Mutating a minibinder against a DUF1801 domain-containing protein

The target is a bacterial DUF1801 domain-containing protein: MAYPLLRFTGAVKTEPKIDIWFSEVSRELGNIAQEWFSILRKSGPDVLELIHDELATVCIEDAPFAYVGIFQAHVSIGFFHGASLKDPKHLLEGKGKYMRHVKIKPDISIDDSALKVLIKDAYKDIKERLLMERTS

The starting minibinder is: MSKLEKWQKELLDEAKELFIDYIFIDKKGYKDFKEYIKSGKAKTEKEGKKALKKFAKKLEKLSQ

All structures and binding effects described here are computed, and none is measured.

The first candidate changes binder lysine 9 to proline, glutamate 17 to lysine, aspartate 21 to glutamate and tyrosine 22 to leucine, all in helix 1. By the model, it is far less likely to bind than the starting design, our initial reference. Originally, Glu17 hydrogen bonds to target His74 and Ser76, and Asp21 to target His101 and the Lys95 backbone. The mutant cannot be placed reliably. A helix-breaking proline or the charge reversal could be responsible, but neither is isolated.

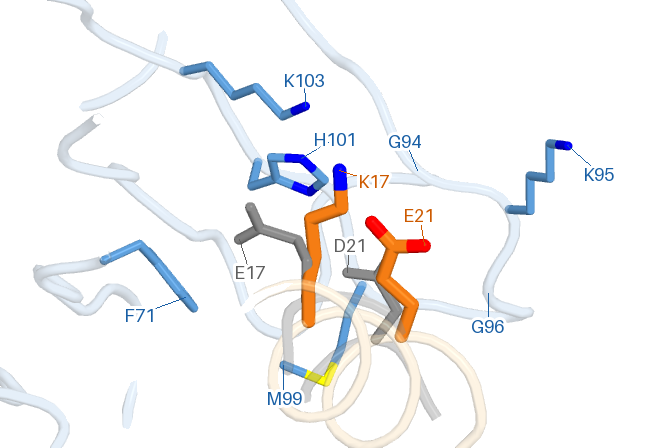
Glutamate 17 to lysine and aspartate 21 to glutamate, with old side chains gray, new ones orange, and target residues including Phe71, Lys95 and His101 blue. The close-ups each come from a single predicted structure, whose polar contacts are dashed; some don't hold up in repeat predictions, and the text doesn't count them.

Serine 63 to glutamate, in helix 3, is computed to be favorable. Serine only grazes target Lys97, whereas glutamate lies against target Gly96 and Lys97 and hydrogen bonds to the Lys97 backbone. The longer side chain apparently reaches a loop that serine hardly can. This design becomes the reference.

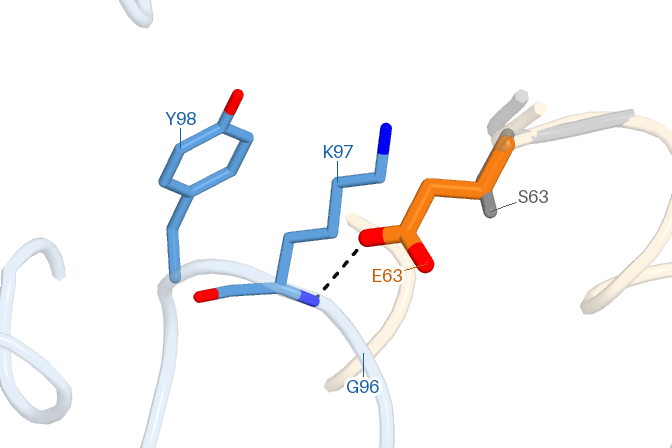
Serine 63 to glutamate, beside target Gly96, Lys97 and Tyr98.

With phenylalanine 24 to histidine, glutamate 63 to glutamine and glutamine 64 to phenylalanine, predicted affinity falls. Residue 24, in the loop after helix 1, leaves target His52, Asp53 and Leu55 for Leu6, Phe80, Tyr98 and Met99. Binder Gln63 keeps the bond to the target backbone, and Phe64 finds no lasting partner. Histidine may be too polar for its largely hydrophobic surroundings, although the mutations cannot be separated.

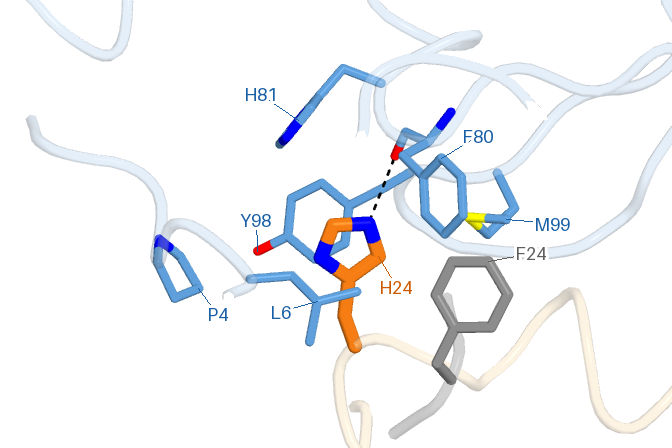
Phenylalanine 24 to histidine near target Leu6, Phe80 and Tyr98, with the old binder laid onto the new pose.

The next candidate combines aspartate 21 to tyrosine, glutamate 17 to aspartate, tyrosine 22 to lysine and lysine 27 to glutamine. The predicted effect is strongly negative, and no dependable complex emerges. In the reference, binder Glu17 and Asp21 both meet target His101, so shortening one and greatly enlarging the other plausibly spoils a close polar fit.

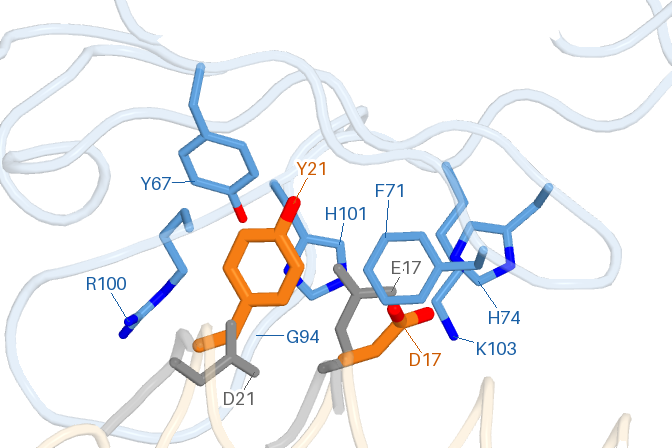
Aspartate 21 to tyrosine and glutamate 17 to aspartate, laid onto the earlier pose near target Phe71, His74 and His101.

Isoleucine 23 to leucine leaves predicted affinity about the same. This loop residue keeps target Met99 and exchanges target Tyr3 and Leu6 for Tyr98. One set of hydrophobic contacts seems to substitute for another, and the reference keeps isoleucine.

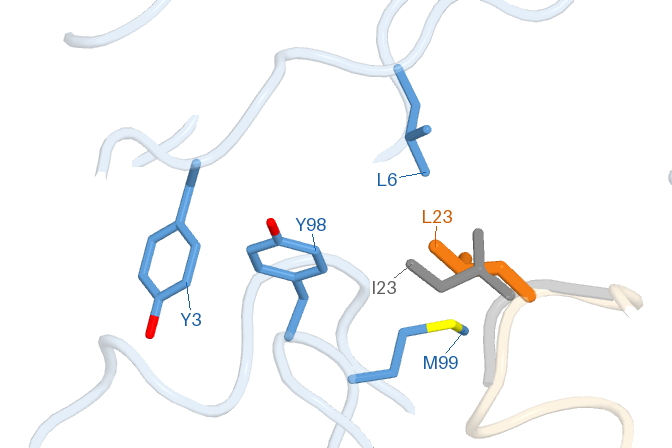
Isoleucine 23 to leucine, among target Tyr3, Leu6, Tyr98 and Met99.

On mutating phenylalanine 24 to tyrosine, the modelled interaction gets much weaker. The ring moves from target His52, Asp53 and Leu55 to Pro4, Leu6, Tyr98 and Met99, and hydrogen bonds to the target Phe80 backbone. Binder Glu17 gains polar contacts, but Asp13 loses its bond to the target Ala73 backbone and Asp21 its bond to target His101. Accommodating the added hydroxyl may cost more than it returns.

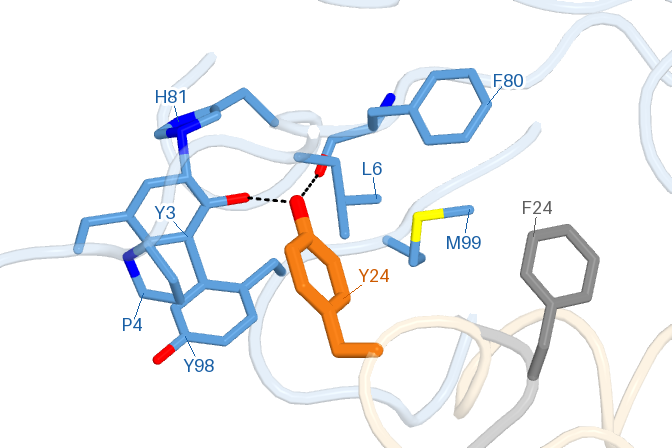
Phenylalanine 24 to tyrosine near target Pro4, Leu6 and Phe80, with the old binder superimposed on the new pose.

Aspartate 13 to isoleucine, leucine 18 to phenylalanine, tyrosine 22 to histidine and lysine 27 to glutamate are together computed to be very unfavorable. Binder Asp13 hydrogen bonds to the backbone of target Gln72 and Ala73, which an isoleucine side chain cannot do. The binder shifts, and its residues 18 and 22 disengage from target Lys95. Helix 1 appears to lose its hold on both target loops.

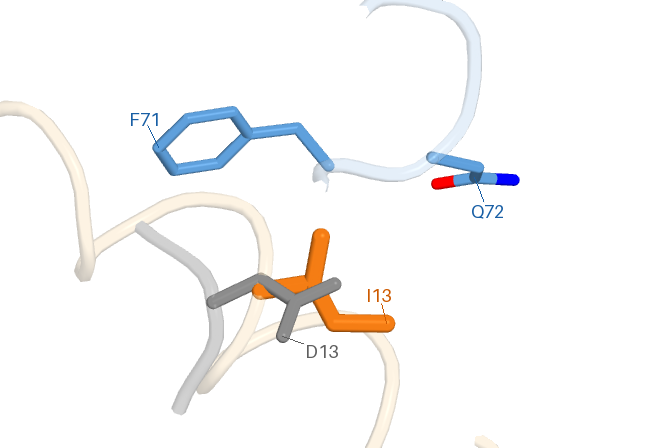
Aspartate 13 to isoleucine beside target Phe71 and Gln72, with the old binder laid onto the new pose.

A candidate carrying lysine 9 to glutamine, phenylalanine 24 to leucine, glutamate 63 to arginine and glutamine 64 to tyrosine is less likely to bind, by the model. Binder Leu24 makes no persistent contact, and Arg63 only brushes target Lys95 and Lys97, whose like charges may repel it. Binder Tyr64 picks up target Leu6 and a backbone bond with Lys97, evidently without making up the difference.

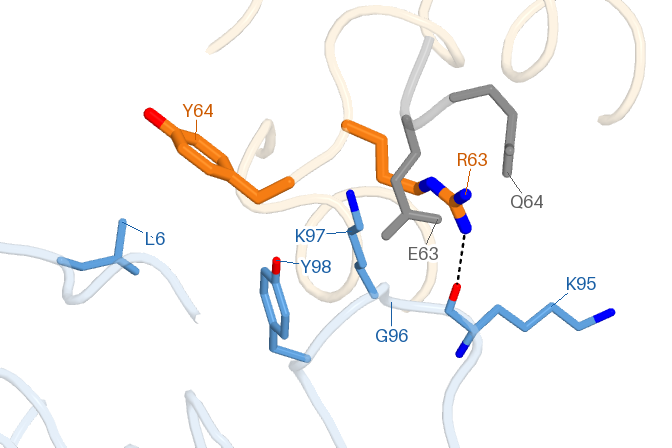
Glutamate 63 to arginine and glutamine 64 to tyrosine, near target Leu6, Lys95 and Lys97.

With aspartate 13 to asparagine, lysine 16 to alanine and phenylalanine 24 to tyrosine, predicted affinity falls sharply. Alanine gives up the lysine's salt bridge to target Glu54 and its bond to the target Ile70 backbone. Binder Asn13 still bonds to target Gln72 but no longer to Ala73. The binder moves, Tyr24 settles near target Phe8 and Phe80, and Glu17 loses its bonds to target His74 and Ser76. These polar contacts probably help hold the helix in register.

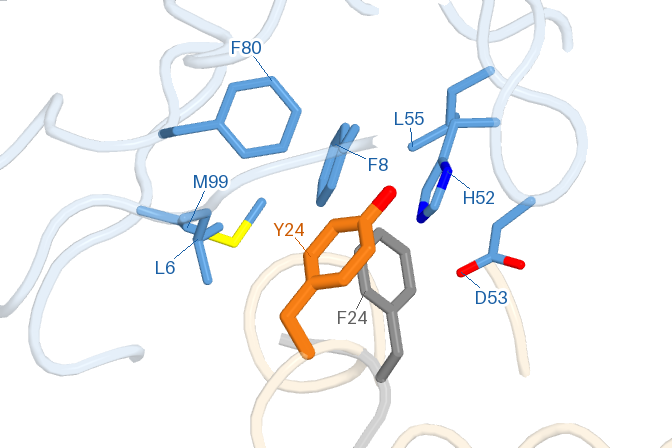
Phenylalanine 24 to tyrosine, among target Leu6, Phe8, His52 and Phe80.

Next come glutamate 17 to histidine, isoleucine 20 to leucine and isoleucine 23 to methionine, whose predicted effect is negative. Histidine preserves the hydrogen bonds to target His74 and Ser76 and adds one to His101. However, binder Leu20 loses target Phe71, and Lys16 its salt bridge to target Glu54. Isoleucine's shape or glutamate's charge may therefore matter beyond the hydrogen bonds.

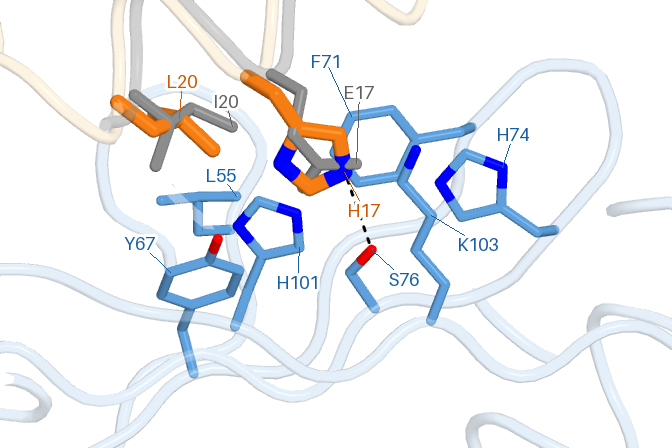
Glutamate 17 to histidine and isoleucine 20 to leucine, facing target Leu55, Tyr67, Phe71 and His101.

Lysine 9 to arginine is computed to be roughly neutral. Both long, positive side chains rest against target Gln72, so the exchange seems to offer nothing new, and it is not kept.

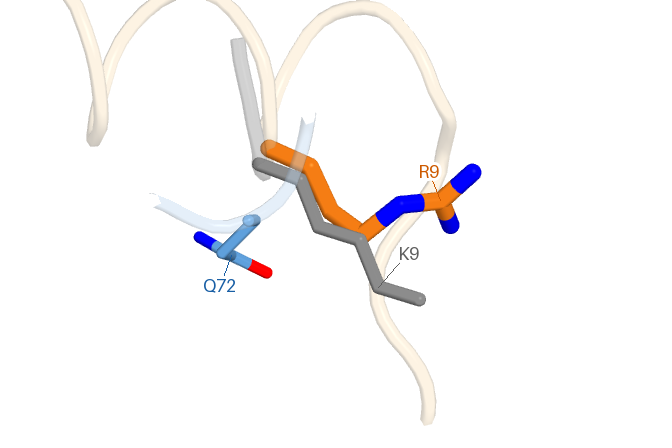
Lysine 9 to arginine, beside target Gln72.

After glutamate 17 to tyrosine, leucine 18 to tyrosine, isoleucine 20 to valine and glutamate 63 to aspartate, the modelled interaction gets far weaker. Binder Tyr17 touches target His74 and His101 but makes none of glutamate's hydrogen bonds. Tyr18 loses target Lys95, the smaller Val20 loses target Phe71, and the shorter Asp63 loses target Gly96. The binder is displaced, perhaps because a bulky ring fits the polar site poorly.

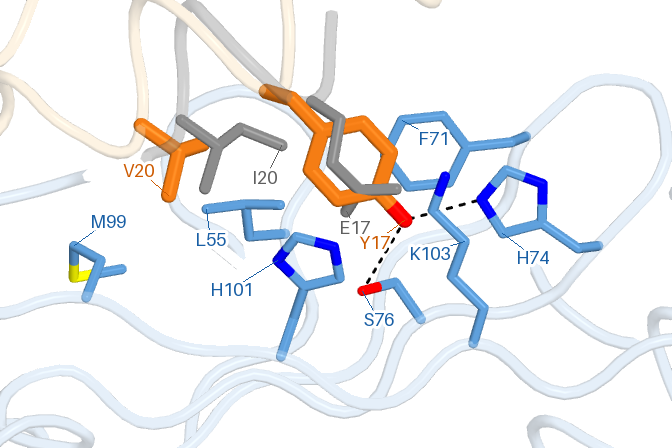
Glutamate 17 to tyrosine and isoleucine 20 to valine, near target Leu55, Phe71, His74 and His101.

Aspartate 13 to leucine, on its own, has a strongly negative predicted effect. Leucine touches target Phe71, but the bonds to the target Gln72 and Ala73 backbone disappear. The binder shifts, with Lys16 releasing target Ile70 and Glu17 losing its bond to target His74. Since leucine resembles aspartate in shape, the carboxylate is probably what anchors this part of the helix.

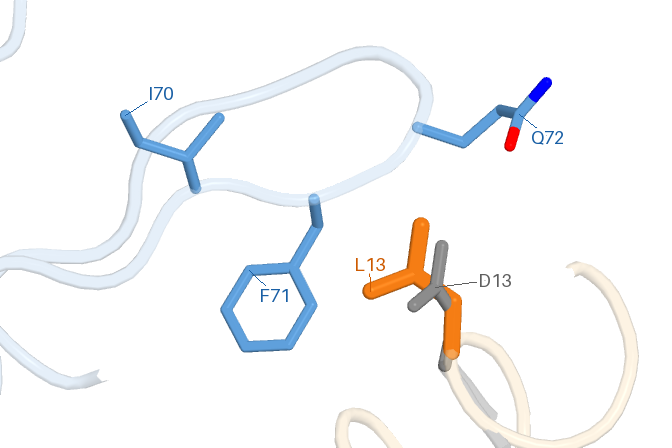
Aspartate 13 to leucine near target Ile70, Phe71 and Gln72, with the old binder superimposed on the new pose.

Another candidate joins lysine 9 to glutamate, lysine 16 to arginine, phenylalanine 24 to tyrosine and alanine 56 to isoleucine. Predicted affinity rises, and all four enter the reference. Binder Glu9 bonds through its own backbone to target Gln72. Arg16 keeps target Ile70 and Phe71 without the Glu54 salt bridge, Tyr24 moves to target Leu6 and Tyr98, and Ile56, in helix 3, has no stable target contact. Binder Glu17 gains a bond to target His101 and a salt bridge to Lys103. Those gains also accompany the very unfavorable lone Tyr24 mutation, so the contacts do not explain why this combination fares better.

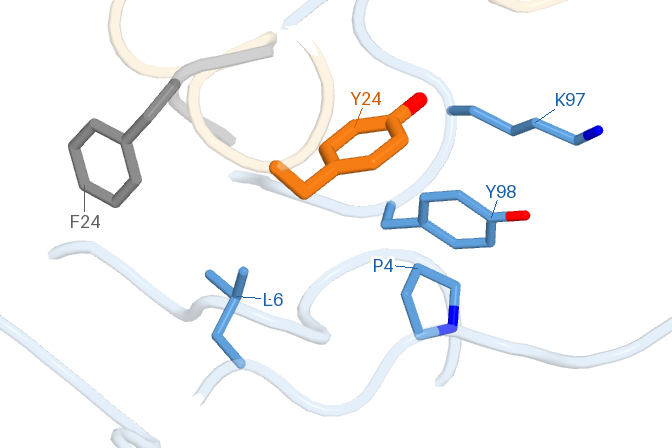
Phenylalanine 24 to tyrosine near target Leu6 and Tyr98, with the old binder laid onto the new pose.

Glutamate 9 to serine, aspartate 13 to asparagine, tyrosine 24 to phenylalanine and glutamate 63 to tyrosine make the design much less likely to bind, by the model. Binder residues 9 and 13 lose their hydrogen bonds to target Gln72, and residue 63 its bond to target Lys97. Phe24 nestles among target Leu6, Phe8, His52, Phe80 and Met99, but this packing apparently cannot replace the polar anchors.

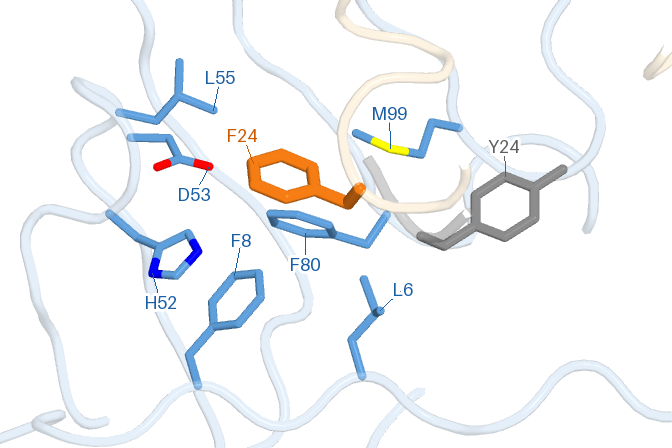
Tyrosine 24 to phenylalanine, among target Leu6, Phe8, His52 and Phe80.

With isoleucine 25 to valine and aspartate 26 to serine in the loop, and lysine 34 to isoleucine in helix 2, the modelled interaction gets stronger. Val25 now meets target Tyr3, while binder residues 26 and 34 still lack a steady target partner. Binder Ile20 regains target Phe71, and Asp21 its bond to target His101. The benefit may be partly indirect, through better seating of the binder, and no single mutation can be credited. All three are carried forward.

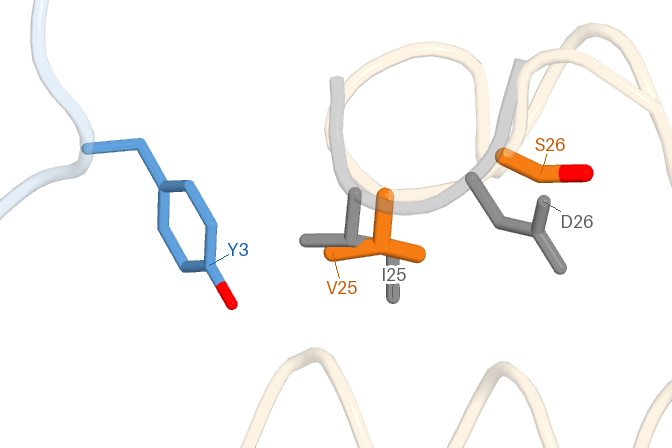
Isoleucine 25 to valine and aspartate 26 to serine, with target Tyr3.

Glutamate 17 to methionine, tyrosine 22 to histidine and glutamate 63 to arginine are computed to be highly unfavorable. No trustworthy pose results, so we can only reason from the reference, where Tyr22 rests on target Gly96. Methionine cannot reproduce glutamate's bonds to target His74, Ser76, His101 and Lys103, and arginine would bring positive charge near target Lys97.

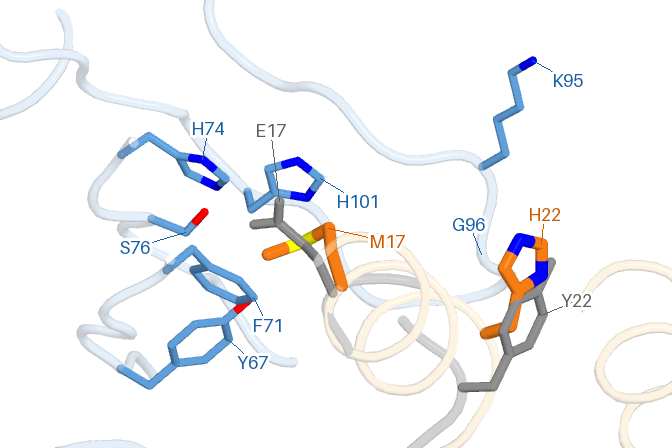
Glutamate 17 to methionine and tyrosine 22 to histidine, near target His74, Ser76, Gly96 and His101.

The best design overall carries Glu9, Arg16, Tyr24, Val25, Ser26, Ile34, Ile56 and Glu63. By the model it is far more likely to bind than the start, and its interface is predicted with confidence. Its sequence is: MSKLEKWQEELLDEARELFIDYIYVSKKGYKDFIEYIKSGKAKTEKEGKKALKKFIKKLEKLEQ

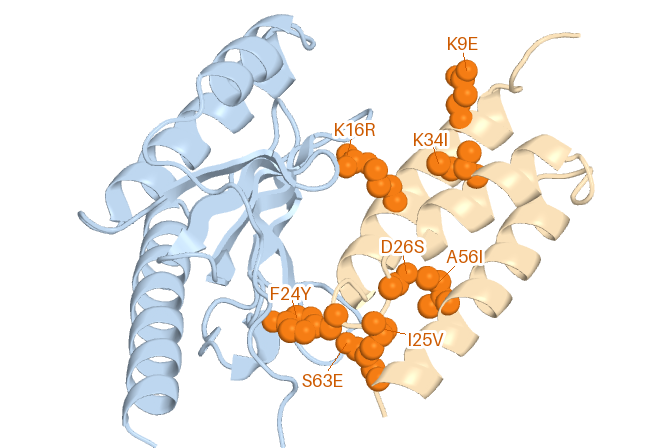
The whole final complex, with the target pale blue, the binder pale orange and side chains that differ from the start as orange spheres.

The predictions favor a binder whose first helix carries well-placed acidic side chains: Asp13 for the backbone at target Gln72, Glu17 for target His74, Ser76, His101 and Lys103, and Asp21 for target Lys95 and His101. The evidence is firmest for Asp13, the only one of these mutated alone. Alongside them, the favored designs have a long basic residue at 16 to reach the target Ile70 backbone, and isoleucine at 20 against target Leu55, Tyr67 and Phe71.

In the binder's loop, the predictions favor hydrophobic contact with target Tyr3, Leu6, Phe80, Tyr98 and Met99. Position 23 accepts isoleucine or leucine. Tyr24 ends up on this patch, next to Val25, and bonds to target His81 and the Phe80 backbone, but its value depends on the accompanying mutations. At binder position 63, glutamate suits the target's Lys97 loop. The predictions argue against a hydrophobic residue at 13 and, less directly, against replacing Glu17 or Asp21, truncating residue 16, or placing arginine or tyrosine at 63.